The target was the purine-binding chemotaxis protein CheW from Caldanaerobius.

Target sequence: MEKQFIVFKLNDYKFMADIMDVVEIINYREPTYVPNAPSFISGIIKNRGVIVPIVDLKKRFHLEQTSNININKKIAVIQVDEIVVGLIVDDITEIIVIDDNNIKDVPEIVKEIDKKYIIGSLEYNDQLILVFNLREILSRDEKEMIKEIG

Starting minibinder: MERLFRELQRLFAEFQRTLDDDVADRAKAVMDMLDDELRYGSGGSPAFRRRVQPTVNPARTYIFVKQLEQQ

Structure prediction before any mutation:
């Protein structure tokens, strides 16, 4: 079955997620700091009248933060069950159409990112693209903490 | 609300065929009107929202990304 995926960047990695899991993509806005928020929350933004907690994926994946100014940053607003969060990404580059059967296991050489966050991988145009496991980006406890913010 | 949703479906299908920025802008305007009606108007029910969001969200995202590709 063919599905549409959105491709985004985090440092030198490319990831993709099913377009059906994305509520909206917006241009980056500096999140507002929330005192005493859980450490995985970078802050909040107000989008269409709704408070959206922001999760820094680089921090969650233990990737280096870049010091360079990045005008291409975006926030991908996703929904998992009843939870809406924003994910900061370095760029969103394209939509691709992929048959689920072409998704393979994650190569062992990809060690920096906990495999619970990745469903699989795909070679596309001589580049490795990792398939986000959006349902596992947040733990059950973290999902409960987010409900208390909103 | 049904009329706005049908118009969005028509405009989105046209955008997928043409990648025309003017069509994209019209589709975005309709999506914004749908959002406003669901938030402030009396025309949207929870059932209606659940029925249309699986179309509206992917369409908004698709248009956004395709317009980026065309820059």
């Amino acid at each position: 079955m063919e599905k549409q995926f959105i491709v985004f960047k985090l440092n030198d990695y490319k990831f993709m997620a099913d377009i059906m899991d994305v509520v909206e993509i917006i241009n980056y806005r500096e999140p507002t700091y929330v005192p005493n928020a859980p450490s995985f929350i970078s802050g909040i933004i107000k989008n269409r009248g709704v408070i959206v907690p922001i999760v820094d994926l680089k921090k969650r994946f233990h990737l280096e933060q870049t010091s360079n100014i990045n005008i291409n940053k975006k926030i991908a607003v996703i929904q998992v069950d009843e939870i809406v969060v924003g994910l900061i990404v370095d760029d969103i580059t394209e939509i691709i159409v992929i048959d689920d059967n072409n998704i393979k296991d994650v190569p062992e050489i990809v060690k920096e990112i906990d495999k619970k966050y990745i469903i699989g991988s795909l070679e596309y145009n001589d580049q490795l693209i990792l398939v986000f496991n959006l349902r596992e980006i947040l733990s059950r406890d973290e999902k409960e903490m987010i409900k208390e913010i909103g | 609300m049904e009329r706005l949703f049908r118009e969005l479906q028509r405009l989105f299908a046209e955008f997928q065929r043409t990648l025309d920025d003017d069509v994209a802008d019209r589709a975005k305007a309709v999506m914004d009107m749908l959002d406003d009606e669901l938030r402030y108007g009396s025309g949207g029910s929870p059932a209606f929202r659940r029925r249309v969001q699986p179309t509206v969200n992917p369409a908004r995202t698709y248009i956004f990304v395709k317009q980026l590709e065309q820059q």

All structures and binding outcomes here were computed, and none was measured.

Round 1 changed binder Arg60 to Tyr and Glu69 to Tyr, both in helix 3. Arg60 had rested against target Glu24, near target Arg48, while Glu69 had touched target Glu94 and hydrogen-bonded to the backbone of target Ile95. The predicted consequence was a large loss of binding relative to the starting design. The variant could not be placed reliably, and neither change could be blamed alone, though losing the backbone hydrogen bond may have contributed.

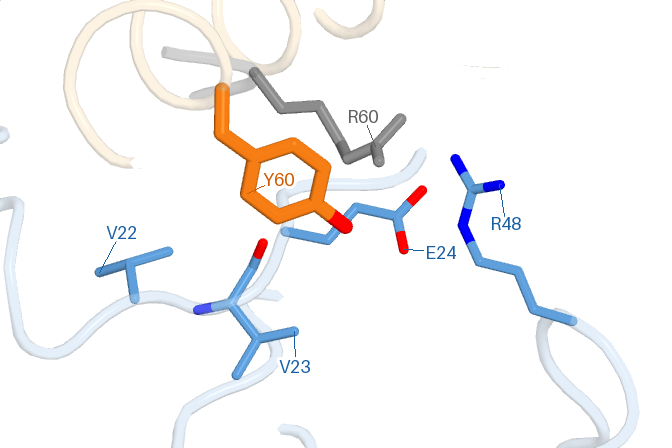
Arg60 to Tyr, overlaid on the earlier pose, with the old side chain gray, the new one orange, and target Val22, Val23, Glu24 and Arg48 blue. In every panel, a dashed line is a polar contact in that particular model; the text follows the consensus of the predictions, so the two can differ.

Round 2 changed binder Pro58 to Leu, where helix 3 met target Ile19 and Met20. Against the starting design, modelled binding was stronger, and the change was kept. Leucine touched the same two residues, and binder Arg60 gained contact with target Arg48. A larger nonpolar side chain probably suited this greasy patch, and removing proline may also have steadied the helix.

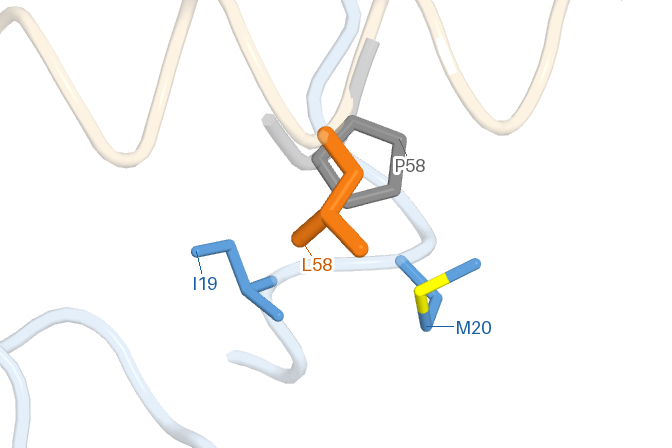
Pro58 to Leu beside target Ile19 and Met20.

Round 3 changed binder Thr61 to His. This helix 3 threonine had nestled among target Ile6, Ile19 and Val22. The result was predicted to be a much poorer binder than the best design so far, and no dependable binding arrangement emerged. A bulky, polar ring likely did not fit that hydrophobic space.

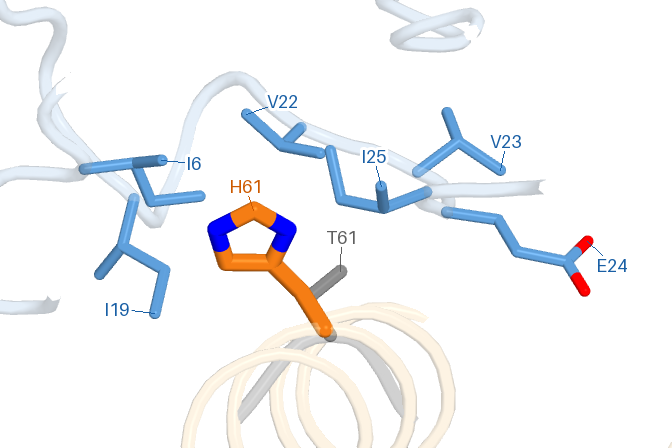
Thr61 to His, overlaid on the earlier pose, near target Ile6, Ile19 and Val22.

Round 4 changed binder Asp32 to Pro in helix 2 and Arg60 to Gln. Asp32 had formed a salt bridge with target Arg48, and Arg60 had leaned on target Glu24 and Arg48. The prediction came out worse than for the best design so far. Pro32 made no lasting contact, while Gln60 touched target Glu24 and hydrogen-bonded to target Arg48 and the Val23 backbone. Those bonds may not have repaid the lost salt bridge or the strain of proline in a helix, but the two changes were not separated.

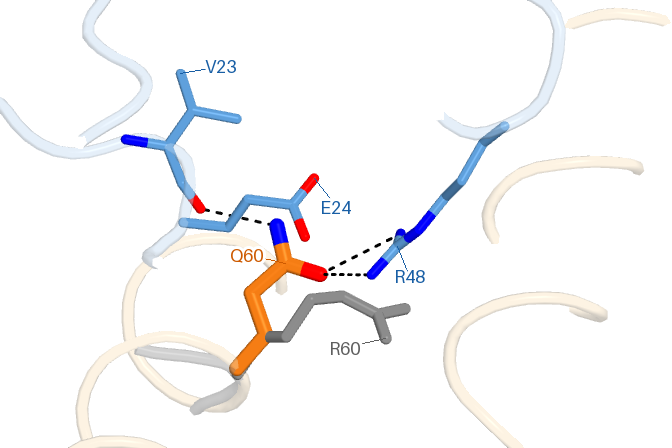
Arg60 to Gln with target Val23, Glu24 and Arg48.

Round 5 changed binder Arg39 to Trp in helix 2 and Glu69 to Trp. Both had hydrogen-bonded to the target's backbone, at Arg48 and Ile95 respectively. Modelling suggested much looser binding than for the best design so far, with no trustworthy placement. Tryptophan cannot accept a hydrogen bond as glutamate does, a plausible cost at position 69, although either large ring could have been responsible.

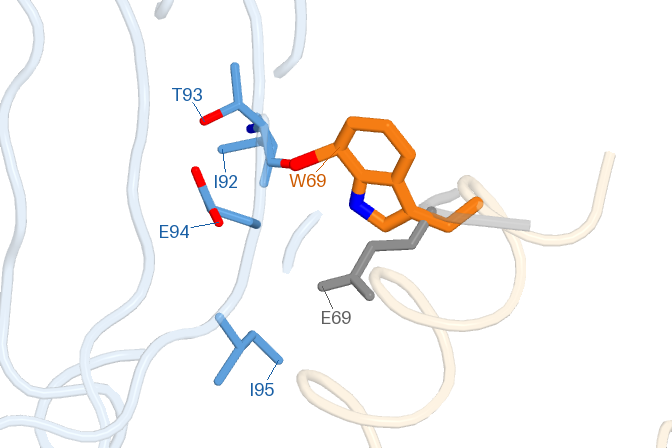
Glu69 to Trp along target Ile92, Thr93, Glu94 and Ile95.

Round 6 changed binder Asn57 to Ala and Val65 to Tyr, both in helix 3. Asn57 had contacted target Val23, and Val65 had sat against target Ile92, Glu94 and Ile95. The computed effect was a large loss against the best design so far, and the binder's position became uncertain. Tyrosine may have been too big to sit between helix and strand, or alanine may have given up a useful contact.

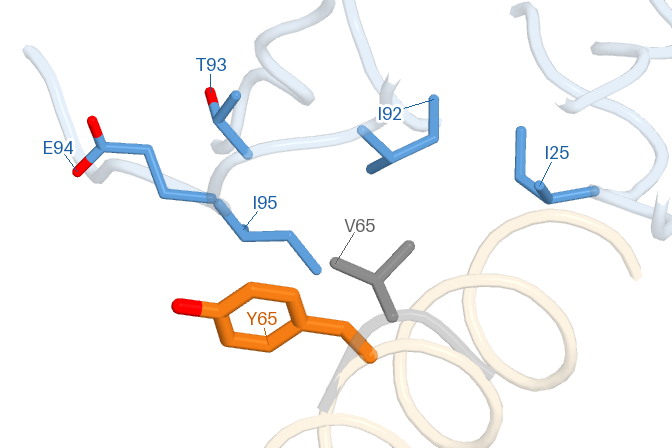
Val65 to Tyr near target Ile25, Ile92, Glu94 and Ile95.

Round 7 changed only binder Asn57 to Val, next to target Val23. Compared with the best design so far, predicted binding was far weaker. There was no reliable complex to explain why. Asparagine's shape or polarity may have mattered even beside a nonpolar neighbour, and valine's branched side chain also tends to be less comfortable in a helix than unbranched nonpolar ones.

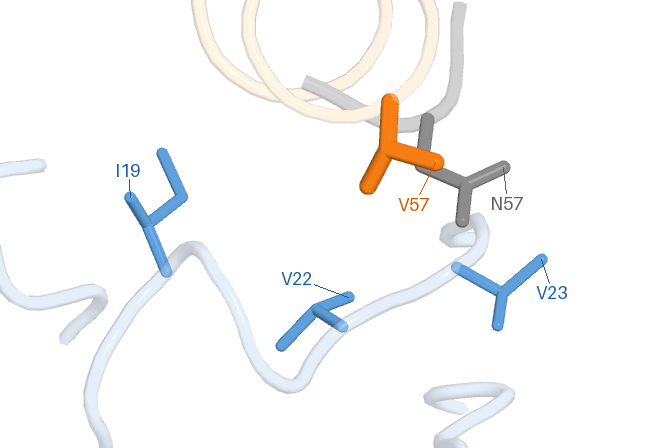
Asn57 to Val beside target Ile19, Val22 and Val23.

Round 8 changed binder Lys28 to Tyr and Met31 to Ala, two helix 2 residues without consistent target contacts. The pair was predicted to make a better binder than the best design so far, and both were carried forward. Tyr28 hydrogen-bonded to target Glu24, while Ala31 stayed out of contact. Binder Tyr40 replaced Arg39 in bonding to the backbone of target Arg48. Target Glu24 also lost contact with binder Arg60 and now lay near the like charge of binder Asp32. The tyrosine's bond may have helped, but its contribution was not isolated.

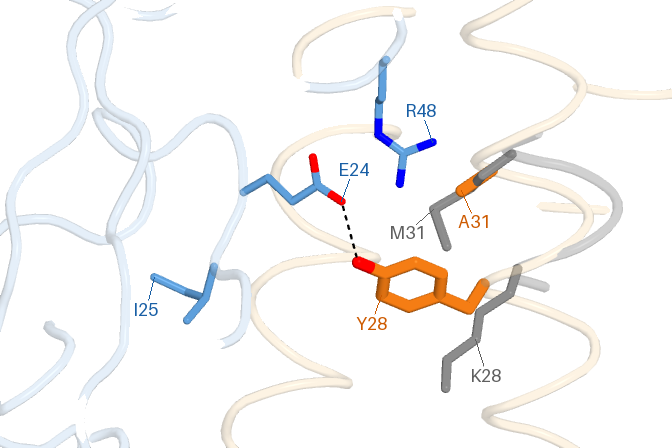
Lys28 to Tyr and Met31 to Ala with target Glu24, Ile25 and Arg48.

Round 9 changed binder Phe64 to Pro in helix 3, where the ring had covered target Ile25, Ile26 and Lys74. The computed result was far worse than the best design so far. Proline held none of those contacts, and binder Tyr28 lost its hydrogen bond, although binder Asp32 and Asp36 made new bonds to target Arg48. The change probably both stripped away hydrophobic packing and distorted the helix.

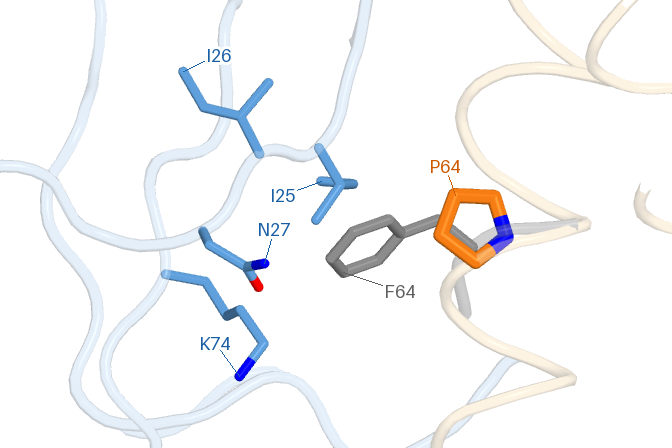
Phe64 to Pro facing target Ile25, Ile26, Asn27 and Lys74.

Round 10 changed binder Arg60 to Glu. The arginine had lain against target Arg48 despite their shared positive charge. The modelled complex suggested a much looser hold than that of the best design so far. Glu60 and binder Asp36 formed salt bridges with target Arg48, but Glu60 also sat near negative target Glu24. Binder Tyr28 lost its bond to that glutamate, and binder Phe64 lost target Ile26. Reversing the charge apparently traded one repulsion for another while disturbing nearby packing.

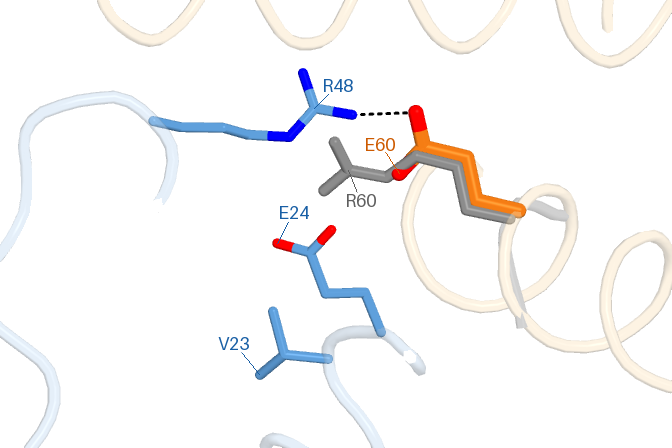
Arg60 to Glu with target Val23, Glu24 and Arg48.

Round 11 changed binder Leu68 to Arg, late in helix 3, where leucine had touched target Lys74. The predicted consequence was a loss relative to the best design so far. Arginine kept that contact but put a positive charge beside the lysine, while binder Phe64 and Val65 lost target Ile26 and Ile92 respectively. Repulsion likely unsettled this end of the helix.

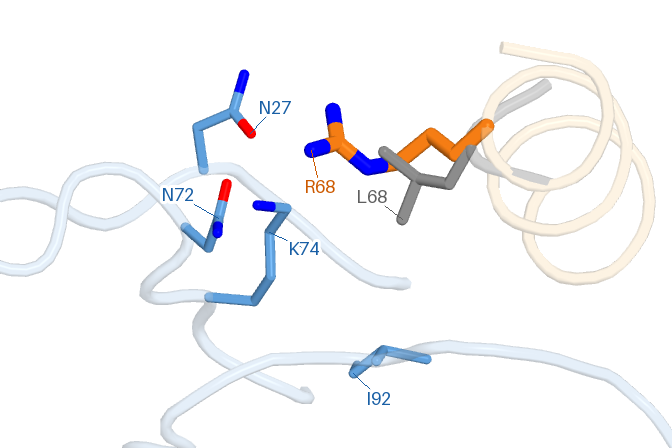
Leu68 to Arg near target Asn27, Asn72, Lys74 and Ile92.

Round 12 changed binder Pro54 to Ile and Tyr62 to Ile in helix 3. Pro54 had only grazed target Met20, whereas Tyr62 had spanned target Ile19 and Ile95. Against the best design so far, expected binding was far weaker, and no convincing complex formed. Losing the ring's reach seemed the likelier cause, though neither change was tested alone.

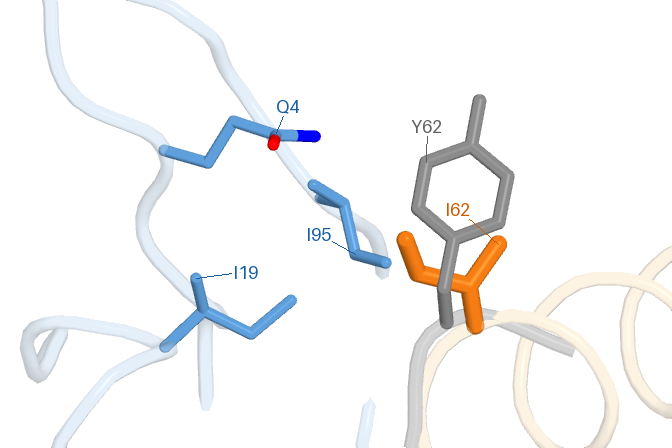
Tyr62 to Ile with target Gln4, Ile19 and Ile95.

Round 13 changed binder Asp22 to Arg in helix 2 and Pro54 to Gln. Asp22 had no regular target partner, and Pro54 had just brushed target Met20. The variant was predicted to bind better than the best design so far, and both changes were kept. Neither new residue held a target contact. Binder Arg39 took back the bond to target Arg48 from Tyr40, and target Glu24 lost both its bond to binder Tyr28 and its proximity to binder Asp32. These shifts did not clearly explain the gain.

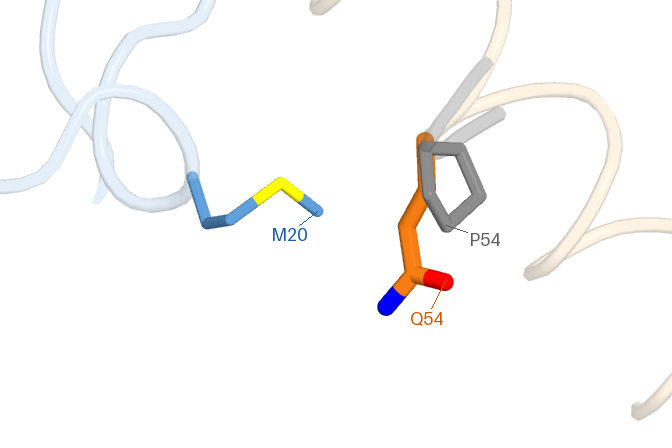
Pro54 to Gln with target Met20.

Round 14 changed binder Asp35 to Glu in helix 2 and Arg60 to Asp. Asp35 had skimmed target Arg48, and Arg60 had pressed against it. The prediction was far worse than for the best design so far. Glu35 still scarcely reached target Arg48, while Asp60 formed a salt bridge with it. Binder Thr61 gained target Ile25, but binder Phe64 lost target Ile26. The resemblance to round 10 suggested that replacing Arg60 with an acid was costly, though Glu35 may have contributed.

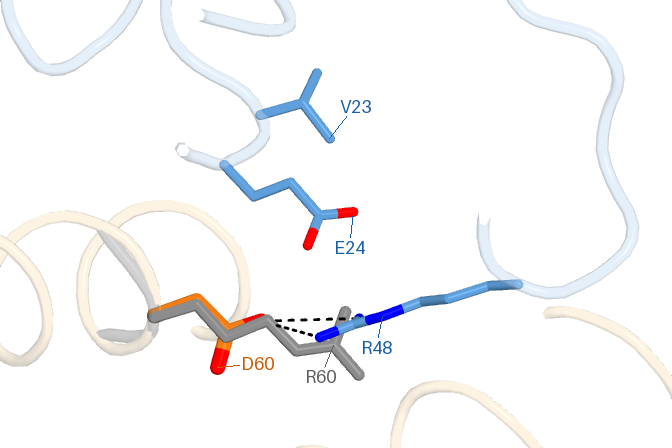
Arg60 to Asp with target Val23, Glu24 and Arg48.

Round 15 changed binder Asn57 to Trp and Thr61 to Tyr. Asn57 had met target Val23, and Thr61 had met target Ile6, Ile19 and Val22. Modelling suggested much looser binding than for the best design so far, without a settled position on the target. Both sites had already fared poorly with single replacements, and the large rings probably kept the helix from seating.

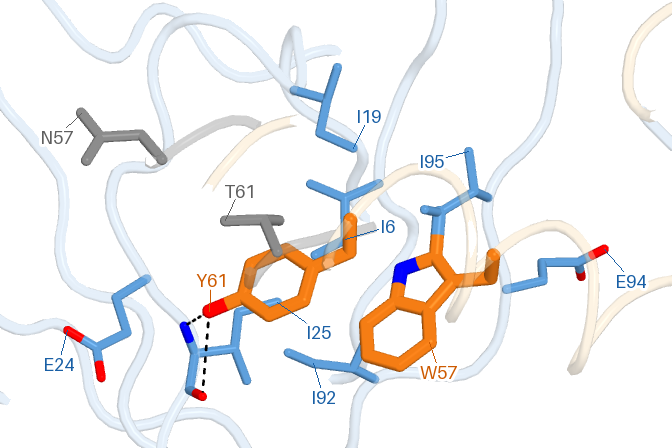
Thr61 to Tyr and Asn57 to Trp near target Ile6, Ile19, Glu24 and Ile25.

Round 16 changed binder Ala13 to Arg in helix 1 and Arg39 to Ala. Ala13 had made no sustained contact, while Arg39 had bonded to the backbone of target Arg48. The computed effect was essentially no difference from the best design so far, which was retained. Neither new residue engaged the target. The Arg39 bond therefore looked dispensable, unless Arg13 offset its loss.

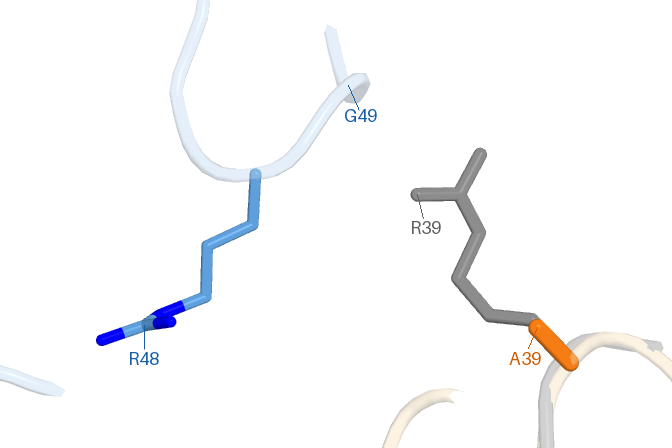
Arg39 to Ala beside target Arg48 and Gly49.

Round 17 changed binder Val65 to Met and Glu69 to Ser. Val65 had touched target Ile6, Ile92, Glu94 and Ile95, and Glu69 had held target Glu94 and the Ile95 backbone. Predicted binding was far weaker than for the best design so far. Met65 kept all but Ile6, Ser69 lost contact, and the binder shifted. Binder Asn57 and Leu58 left target Val23 and Met20, while binder Gln53 and Gln54 reached target Met20 and Gln4. Methionine's extra length, serine's short reach, or both may have displaced the helix.

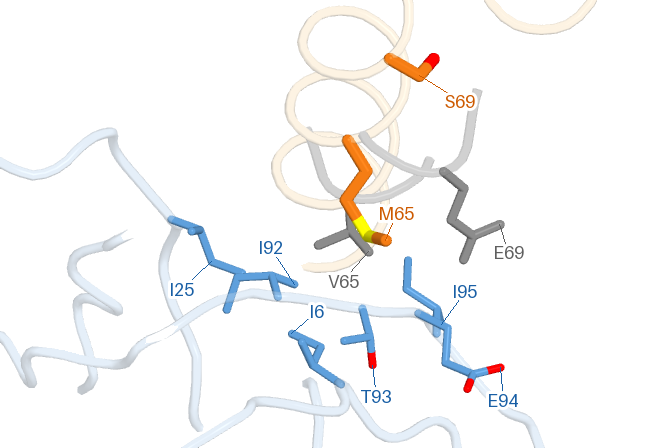
Val65 to Met and Glu69 to Ser with target Ile6, Ile92, Glu94 and Ile95.

The best design overall came from round 13 and carried Asp22 to Arg, Lys28 to Tyr, Met31 to Ala, Pro54 to Gln and Pro58 to Leu. It was predicted to bind far better than the start, with a confidently modelled interface.

Final sequence: MERLFRELQRLFAEFQRTLDDRVADRAYAVADMLDDELRYGSGGSPAFRRRVQQTVNLARTYIFVKQLEQQ

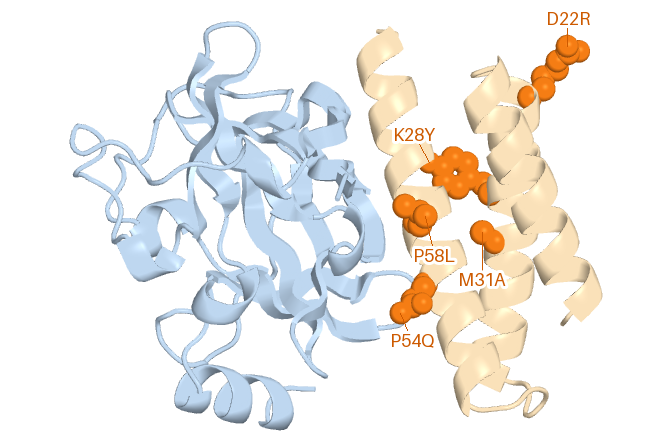
The whole final complex, with the target pale blue, the binder pale orange and the side chains that differ from the start as orange spheres.

The predictions favored an intact helix 3 laid across CheW's hydrophobic surface. The clearest gain was leucine at binder position 58, against target Ile19 and Met20. They also favored compact binder residues at the close contacts: Asn57 on target Val23, Thr61 among target Ile6, Ile19 and Val22, and Val65 against target Ile92 and Ile95. The binder's aromatic Tyr62 and Phe64 flanked these, with uncharged Leu68 beside target Lys74 and Glu69 reaching the target's Ile95 backbone. Support for positions 62, 65 and 69 came only from paired changes.

At the polar edge, the predictions favored keeping binder Arg60 and Asp32 near target Arg48, and left room for variation at peripheral binder positions such as 22, 28, 31 and 54. They argued against bulky replacements at 57, 61 and 65, even valine at 57, proline at 64, a positive charge at 68, and an acid at 60 despite the salt bridge it offered.